Mutating an Antibody Fv Against the FeoA Domain of an Archaeal Iron Transporter

The target is the FeoA subunit domain protein of a ferrous iron transporter from Syntrophoarchaeum.

Target sequence: MVREQTLADLMAGEVKRVRKILGGHGFQSNIRSVGIREGKVVRVVTRQPMQGPVVVEIDGMRIAIGRGMARKIVVGDI

The starting binder is an antibody Fv, with its heavy chain marked H: and its light chain L:, each numbered sequentially from its first residue.

Starting design: VH: EVKLEESGGGLVQPGGSMKLSCVASGFSFNHLNMNWVRQSPEKGLEWVAEIVSFLGNEVTYYAESVKGRFTISSDKSKRSVYLQMNNLRAEDTGIYFCSLLYRRFIYWGQGTLVTVSS VL: QAVVTQESALTTSPGETVTLTCRSSTGAVTELHYANWVQEKPDHLFTGLIGGTSNRNPGVPARFSGSLIGDKAALTITGAQTDDEAIYFCALNLGPLWVFGGGTKLTVL

All structures, contacts and binding outcomes described here are computed estimates of interface quality, and no experiment stands behind them.

The first variant carried H:His31→Gln + H:Val52→Trp, one mutation in CDR-H1 and one in CDR-H2, and it was predicted to bind far more weakly than the starting design, which served as the template. In the template, H:His31 lay against target Val34, Met61 and Ile63, and its side chain hydrogen-bonded to the backbone of target Arg62. H:Val52 packed against target Arg62, Ile63 and Ala64. In the variant, neither new side chain could be placed reliably, so the contacts do not show how the loss arose. One plausible inference is that the bulk of tryptophan did not suit a place filled by valine, but the two mutations came together and cannot be separated here. The template stayed as it was.

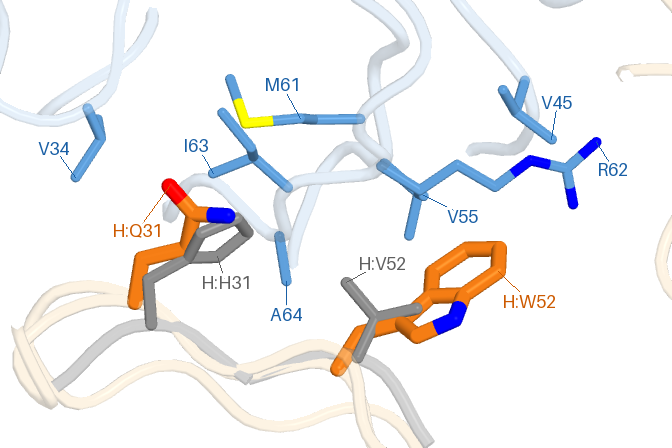
H:His31→Gln + H:Val52→Trp, with the old side chains in gray, the new ones in orange and target residues Val34, Val45, Val55, Met61, Arg62, Ile63 and Ala64 in blue. Each close-up shows one of several predicted models, with close polar atoms joined by dashes; the discussion ignores those that don't recur across predictions.

The next variant, L:Trp98→Ile in CDR-L3, was predicted to be beneficial. The contacts offer little explanation. The tryptophan made only marginal contact with target Arg62, and the isoleucine that replaced it did the same. Nearby, the hydrogen bond from L:Asn93 to target Arg62 disappeared, and the asparagine was modelled against target Glu57 instead, with a hydrogen bond to it. Since the mutated residue hardly met the target in either form, the predicted gain may have come from within the binder, though nothing in the contacts confirms this. L:Ile98 was carried forward into the template.

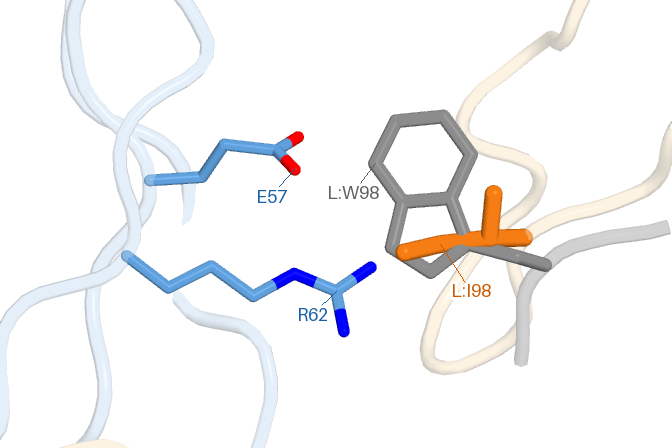
L:Trp98→Ile beside target residues Glu57 and Arg62.

H:Arg103→Gly + L:Asn93→Ser followed, pairing a mutation in CDR-H3 with one in CDR-L3, and the variant was predicted to bind more tightly than the template. H:Arg103 had only grazed target Met61. As glycine, the position formed a hydrogen bond between its own backbone and that of target Gly60. L:Asn93 had packed against target Glu57 and hydrogen-bonded to it, whereas L:Ser93 hydrogen-bonded to target Arg43, Glu57 and Arg62. One contact was given up, that of H:Arg104 with target Asp59. A small hydroxyl side chain suits a cluster of charged residues, which may be part of the reason, but the predicted gain belongs to the pair and cannot be divided between them. Both mutations were carried forward, joining L:Ile98 in the template.

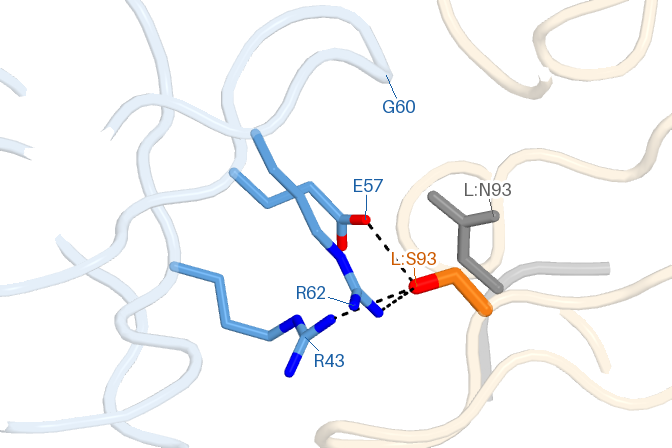
L:Asn93→Ser with target residues Arg43, Glu57, Gly60 and Arg62.

H:Val52→Gly, in CDR-H2, was expected to reduce affinity by a large margin. The template's valine packed against target Arg62, Ile63 and Ala64, and the glycine kept only a slight touch on Arg62. Some neighbors gained contacts: H:Asn33 with target Met61, H:Glu50 with Arg62, and H:Phe54 with Ile31. Others lost them: H:Val59 came away from target Gln48 and Pro53, and H:Tyr61 lost its hydrogen bond to Thr46. The likely reason is that glycine has no side chain to fill the space that valine occupied. The template did not change.

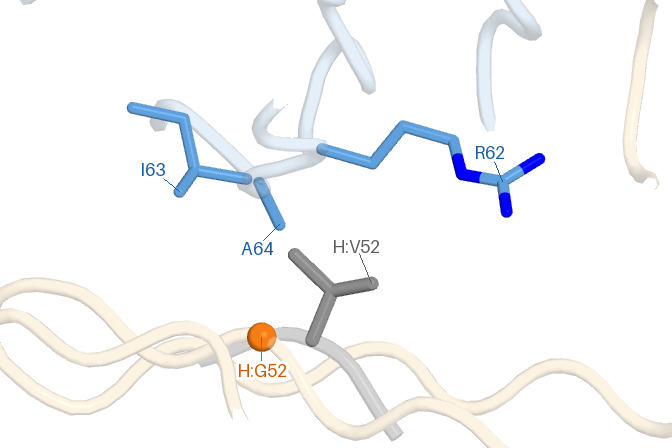
H:Val52→Gly with target residues Arg62, Ile63 and Ala64.

At the same position, H:Val52→Trp was tested alone, and it too was predicted to be strongly deleterious. The tryptophan still packed against target Arg62 and Ala64 but no longer against Ile63. H:Asn33 lost its side-chain hydrogen bond to the backbone of target Arg62, and H:Phe54 lost its contact with Ile65, while H:Val59 gained one with Ala64. Tryptophan is much larger than valine, and the inference is that it was too big for this spot, disturbing the residues around it. The mutation was not kept. This result also suggests that tryptophan here could account for much of the loss in the first variant, although the template had changed in between and H:His31→Gln was not tested alone.

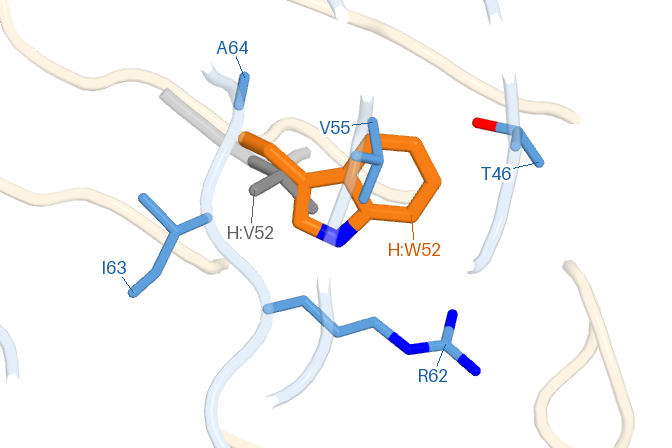
H:Val52→Trp with target residues Thr46, Val55, Arg62, Ile63 and Ala64.

L:Ser93→Arg + L:Pro96→Trp placed two larger side chains in CDR-L3, and the variant was predicted to bind more weakly. L:Ser93 had hydrogen-bonded to target Arg43, Glu57 and Arg62. L:Arg93 instead formed a salt bridge with target Glu57 and a side-chain hydrogen bond to the backbone of Gly60, but it also lay against target Arg62, which has the same charge. At position 96, the backbone hydrogen bond to target Arg62 survived the change to tryptophan. Repulsion between the two arginines is a reasonable partial explanation, though the contribution of L:Trp96 is unknown. The template kept serine and proline.

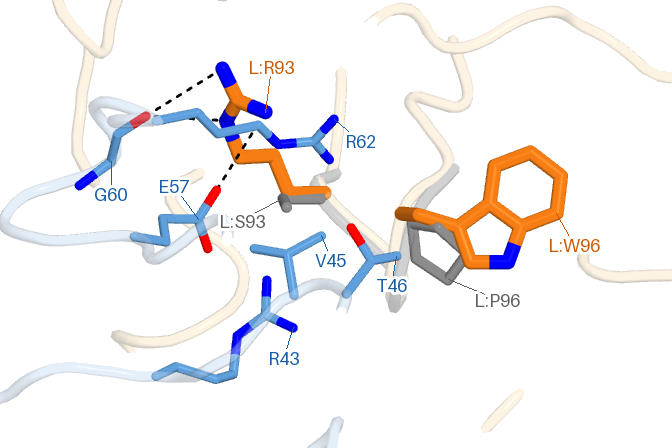
L:Ser93→Arg + L:Pro96→Trp with target residues Arg43, Val45, Thr46, Glu57, Gly60 and Arg62.

H:Tyr102→Leu, in CDR-H3, was predicted to be neutral. The tyrosine had made only a glancing contact with target Gly60, and the leucine made similarly slight ones with Glu57, Gly60 and Met61. A side chain that contributes little to the interface can probably be exchanged at little cost, and that fits the result. With no predicted gain, the template kept tyrosine.

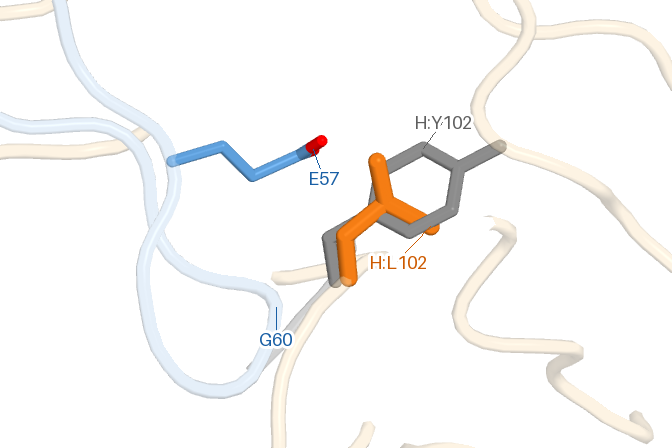
H:Tyr102→Leu with target residues Glu57 and Gly60.

L:Ser93→Gly returned to CDR-L3 and was predicted to be deleterious. The template's serine hydrogen-bonded to target Arg43, Glu57 and Arg62, and the glycine held no lasting contact with the target. Glycine lacks the hydroxyl group, so the loss of those polar contacts is the likely cause. Serine stayed in the template.

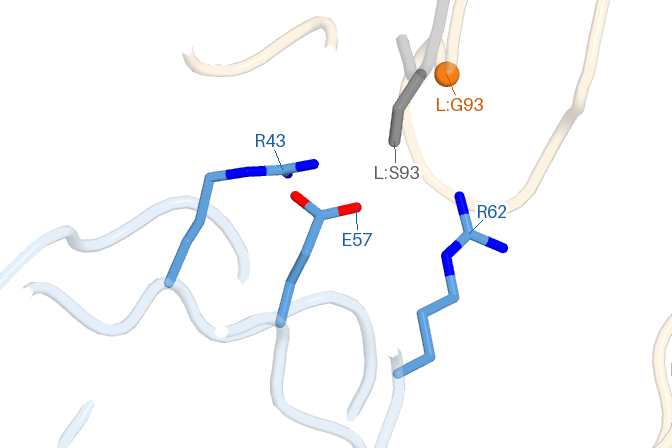
L:Ser93→Gly with target residues Arg43, Glu57 and Arg62.

H:Val59→Met, toward the end of CDR-H2, was expected to reduce affinity. The valine packed against target Gln48, Pro53 and Val55. The methionine kept Gln48 and Val55 but lost Pro53, and the neighboring H:Asn57 lost its own contact with Pro53 as well. Both side chains are hydrophobic, so the difference probably lies in size and shape, with the longer, more flexible methionine fitting less well beside the proline. The template kept valine.

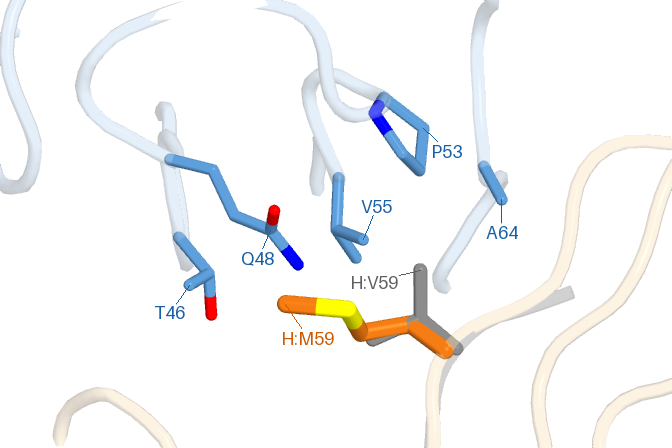
H:Val59→Met with target residues Thr46, Gln48, Pro53, Val55 and Ala64.

L:Gly95→Asp, in CDR-L3, was predicted to bind more weakly than the template, even though it created new charged contacts. The glycine had offered a hydrogen bond from its backbone to target Arg62. The aspartate replaced this with salt bridges to target Arg43 and Arg62 and packing against Val45, and H:Glu50 gained packing against Arg62. However, the aspartate also sat close to target Glu57, which is negatively charged too. That repulsion may have outweighed the attraction to the arginines. The mutation was set aside.

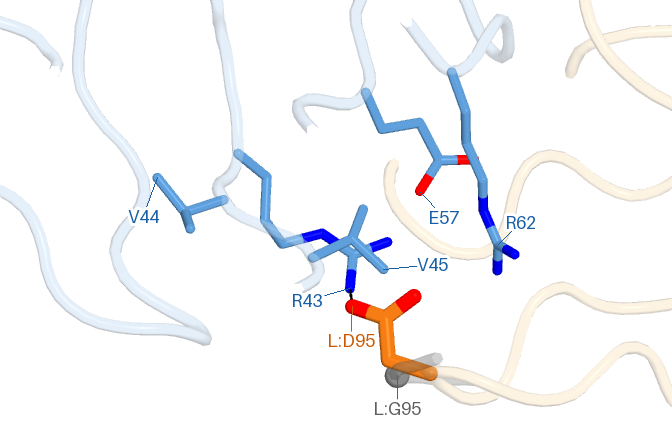
L:Gly95→Asp with target residues Arg43, Val44, Val45, Glu57 and Arg62.

L:Leu32→Phe, in CDR-L1, was predicted to make no real difference. Leucine packed against target Val15, and phenylalanine did the same while also reaching Val41. Both side chains are hydrophobic and suit these valines, which may be why the exchange was tolerated, but the extra contact brought no predicted gain. The template kept leucine.

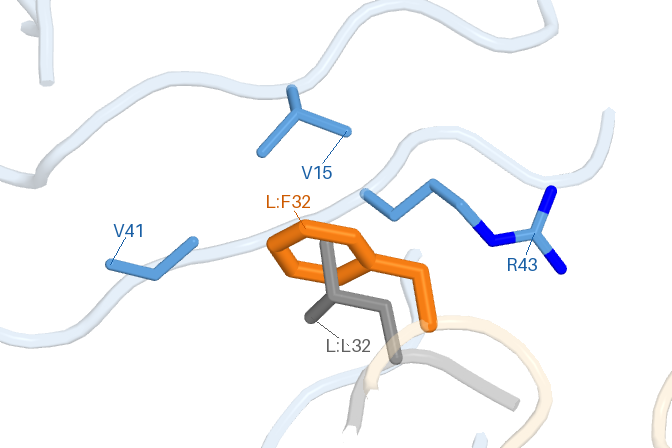
L:Leu32→Phe with target residues Val15, Val41 and Arg43.

L:Gly95→Leu tested position 95 again, this time with a hydrophobic side chain, and the variant was predicted to bind about as well as the template. The backbone hydrogen bond to target Arg62 was lost, as it had been with aspartate, but the leucine packed against target Arg43 and Val45, and H:Leu55 gained a contact with Met69. The new packing may have made up for the lost hydrogen bond. Compared with aspartate, leucine brings no negative charge near target Glu57, which agrees with the repulsion suggested above. The glycine remained in the template.

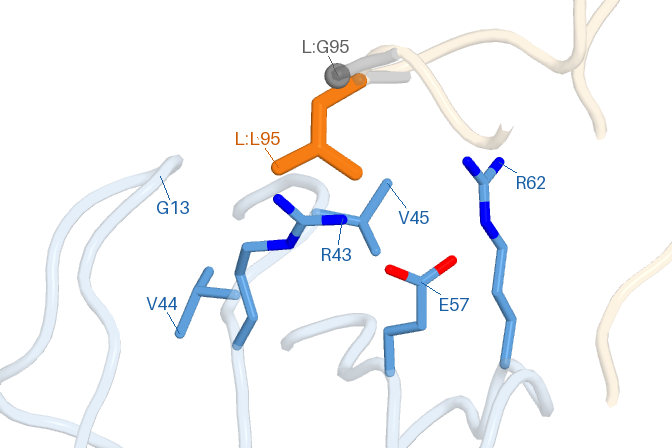
L:Gly95→Leu with target residues Gly13, Arg43, Val44, Val45, Glu57 and Arg62.

H:Gly103→Arg + L:Ser93→Arg restored the original arginine in CDR-H3 and placed another in CDR-L3, and the combination was predicted to be deleterious. H:Arg103 lost the backbone-to-backbone hydrogen bond with target Gly60 and only skimmed Met61. L:Arg93 again paired with target Glu57 and hydrogen-bonded to the backbone of Gly60, while packing against the like-charged Arg62. Elsewhere, H:Leu101 gained Met61 and H:Arg104 regained Asp59 but came near target Lys40, also positive, and H:Phe54 lost Ile65. Added positive charge close to target arginine and lysine is a likely contributor, but the shares of the two mutations cannot be told apart. Neither was carried forward.

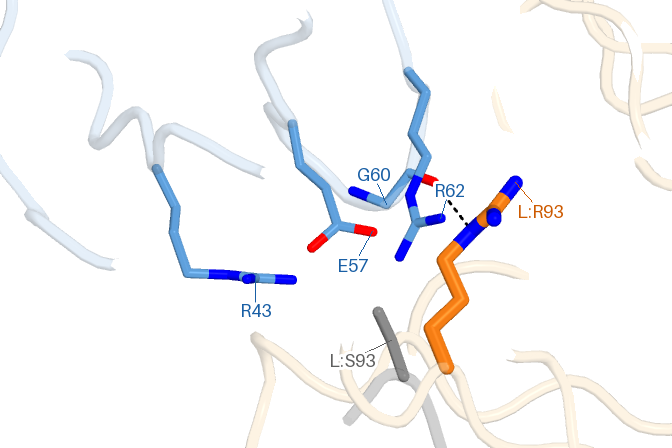
L:Ser93→Arg with target residues Arg43, Glu57, Gly60 and Arg62.

H:Leu55→Phe, in CDR-H2, was predicted to reduce affinity. Leucine and phenylalanine both packed against target Asn30, so the mutated position itself shows little change. The differences appeared next door, where H:Phe54 gained contacts with target Ile31 and Met69 but lost Ile65. The larger aromatic ring may have pushed its neighbor into a less favorable arrangement, though the contacts leave this uncertain. Leucine was retained.

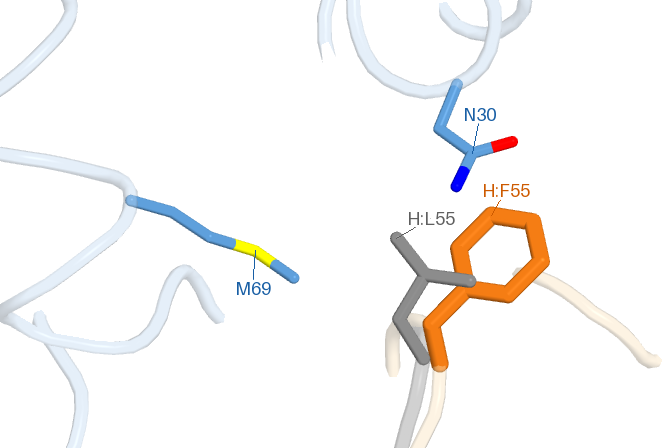
H:Leu55→Phe with target residues Asn30 and Met69.

L:Ser93→Val, in CDR-L3, was predicted to be deleterious. Where serine hydrogen-bonded to target Arg43, Glu57 and Arg62, valine only brushed against the same three residues. Valine is close to serine in size but has no polar group, so the result points to the hydroxyl group, rather than simply the filling of space, as what matters here. The template was unchanged.

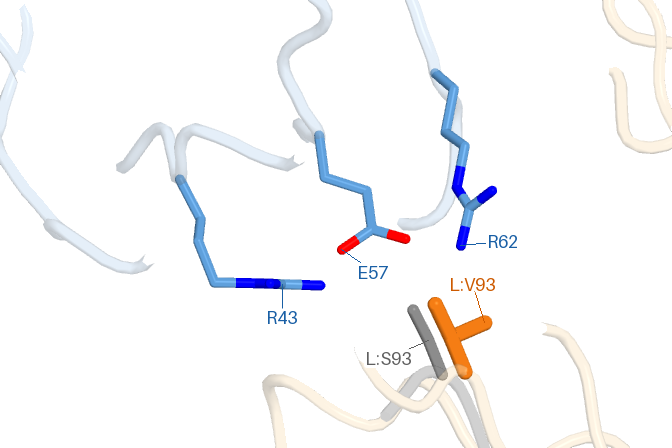
L:Ser93→Val with target residues Arg43, Glu57 and Arg62.

L:Thr53→Val + L:Asn57→Leu changed two residues of CDR-L2, and the variant was predicted to be neutral. Neither position held a steady contact with the target before or after mutation. The one shift seen at the interface was a new contact between H:Tyr102 and target Met61. Residues that do not meet the target would be expected to have little direct effect on binding, whatever their polarity. The template kept both original residues.

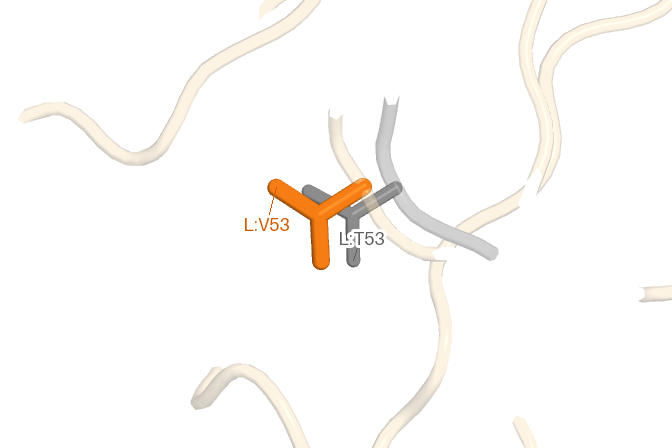
L:Thr53→Val + L:Asn57→Leu, with no target residue close enough to be drawn.

H:His31→Val + H:Leu101→Tyr joined a mutation in CDR-H1 to one in CDR-H3, and no change in affinity was predicted. H:Val31 still packed against target Val34 and Met61 but lost Ile63 and the side-chain hydrogen bond to the backbone of Arg62. H:Leu101 had held no steady contact, and H:Tyr101 packed against target Gly60 and Met61 and hydrogen-bonded to the backbone of Asp59. H:Asn33 also gained Met61, and H:Phe54 gained Ile31. The contacts won by tyrosine may have balanced those lost by valine, but the pair does not reveal either effect alone. The template was not altered.

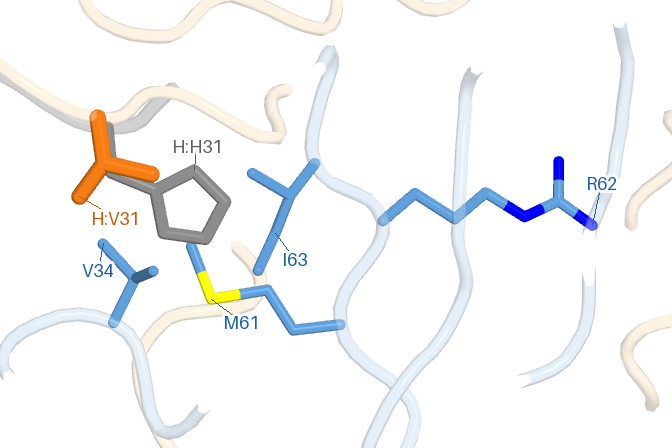
H:His31→Val with target residues Val34, Met61, Arg62 and Ile63.

H:His31→Val + H:Phe54→Gly combined the same CDR-H1 mutation with one in CDR-H2, and this variant was predicted to bind more weakly. H:Val31 kept only target Val34. H:Phe54 had packed against target Asn30, Val34, Ile63 and Ile65, and the glycine retained just a faint contact with Ala64. H:Leu55 moved from target Asn30 to Val34, and H:Asn57 gained a side-chain hydrogen bond to the backbone of Ala64. Removing a large aromatic side chain from a hydrophobic patch is the likelier source of the loss, yet H:His31→Val may have contributed. Neither mutation was kept.

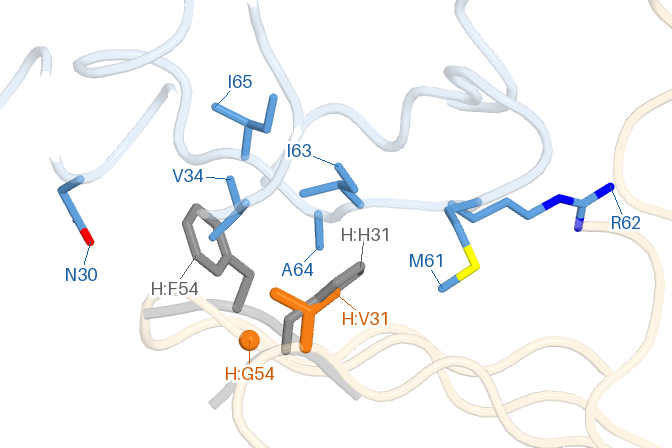
H:His31→Val + H:Phe54→Gly with target residues Asn30, Val34, Met61, Arg62, Ile63, Ala64 and Ile65.

The best design overall was therefore the template holding H:Arg103→Gly, L:Asn93→Ser and L:Trp98→Ile, which was predicted to bind far more tightly than the starting design.

Final design: VH: EVKLEESGGGLVQPGGSMKLSCVASGFSFNHLNMNWVRQSPEKGLEWVAEIVSFLGNEVTYYAESVKGRFTISSDKSKRSVYLQMNNLRAEDTGIYFCSLLYGRFIYWGQGTLVTVSS VL: QAVVTQESALTTSPGETVTLTCRSSTGAVTELHYANWVQEKPDHLFTGLIGGTSNRNPGVPARFSGSLIGDKAALTITGAQTDDEAIYFCALSLGPLIVFGGGTKLTVL

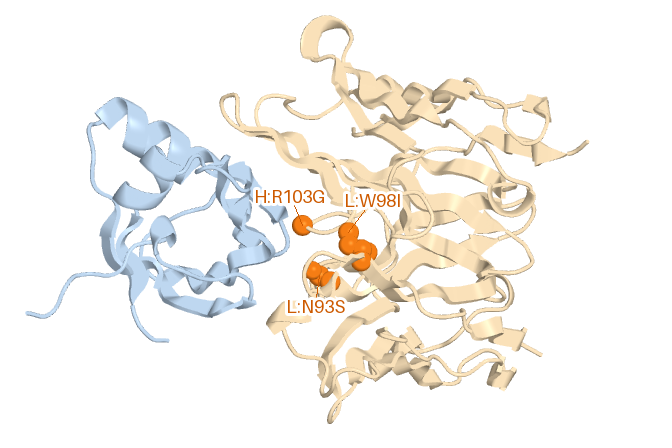
The whole final complex, with the target in pale blue, the binder in pale orange and the side chains that differ from the start as orange spheres.

Taken together, the predictions favor a binder that meets this target with a close-fitting hydrophobic surface on the heavy chain and small polar contacts on the light chain. CDR-H2 carries much of the interface. Position H:52 favors valine, packed against target Arg62, Ile63 and Ala64; both glycine and tryptophan there were predicted to be very costly. H:59 also favors valine over methionine, and H:55 favors leucine over phenylalanine. H:54 probably needs its phenylalanine, although glycine was tried there only alongside another mutation. H:Asn33, H:Glu50, H:Asn57 and H:Tyr61 make modelled contacts as well, including a salt bridge from H:Glu50 to target Arg62, but they were never mutated, so their importance is untested.

On the light chain, L:93 favors serine, whose small hydroxyl side chain sits among target Arg43, Glu57 and Arg62. Glycine and valine were each predicted to be worse, and arginine was worse in both combinations that included it. L:95 accepts glycine or leucine but not aspartate, probably because target Glu57 is near. L:32 tolerates either leucine or phenylalanine against target Val15. At L:98, isoleucine is favored over tryptophan for reasons the contacts do not show.

Glycine at H:103 accompanied a predicted gain, and arginine there a predicted loss, but a second mutation was present each time. H:102 and the tested CDR-L2 positions appear to matter little. The main things to avoid are oversized or missing side chains at H:52, nonpolar replacements at L:93, and new charges placed beside target residues of the same charge.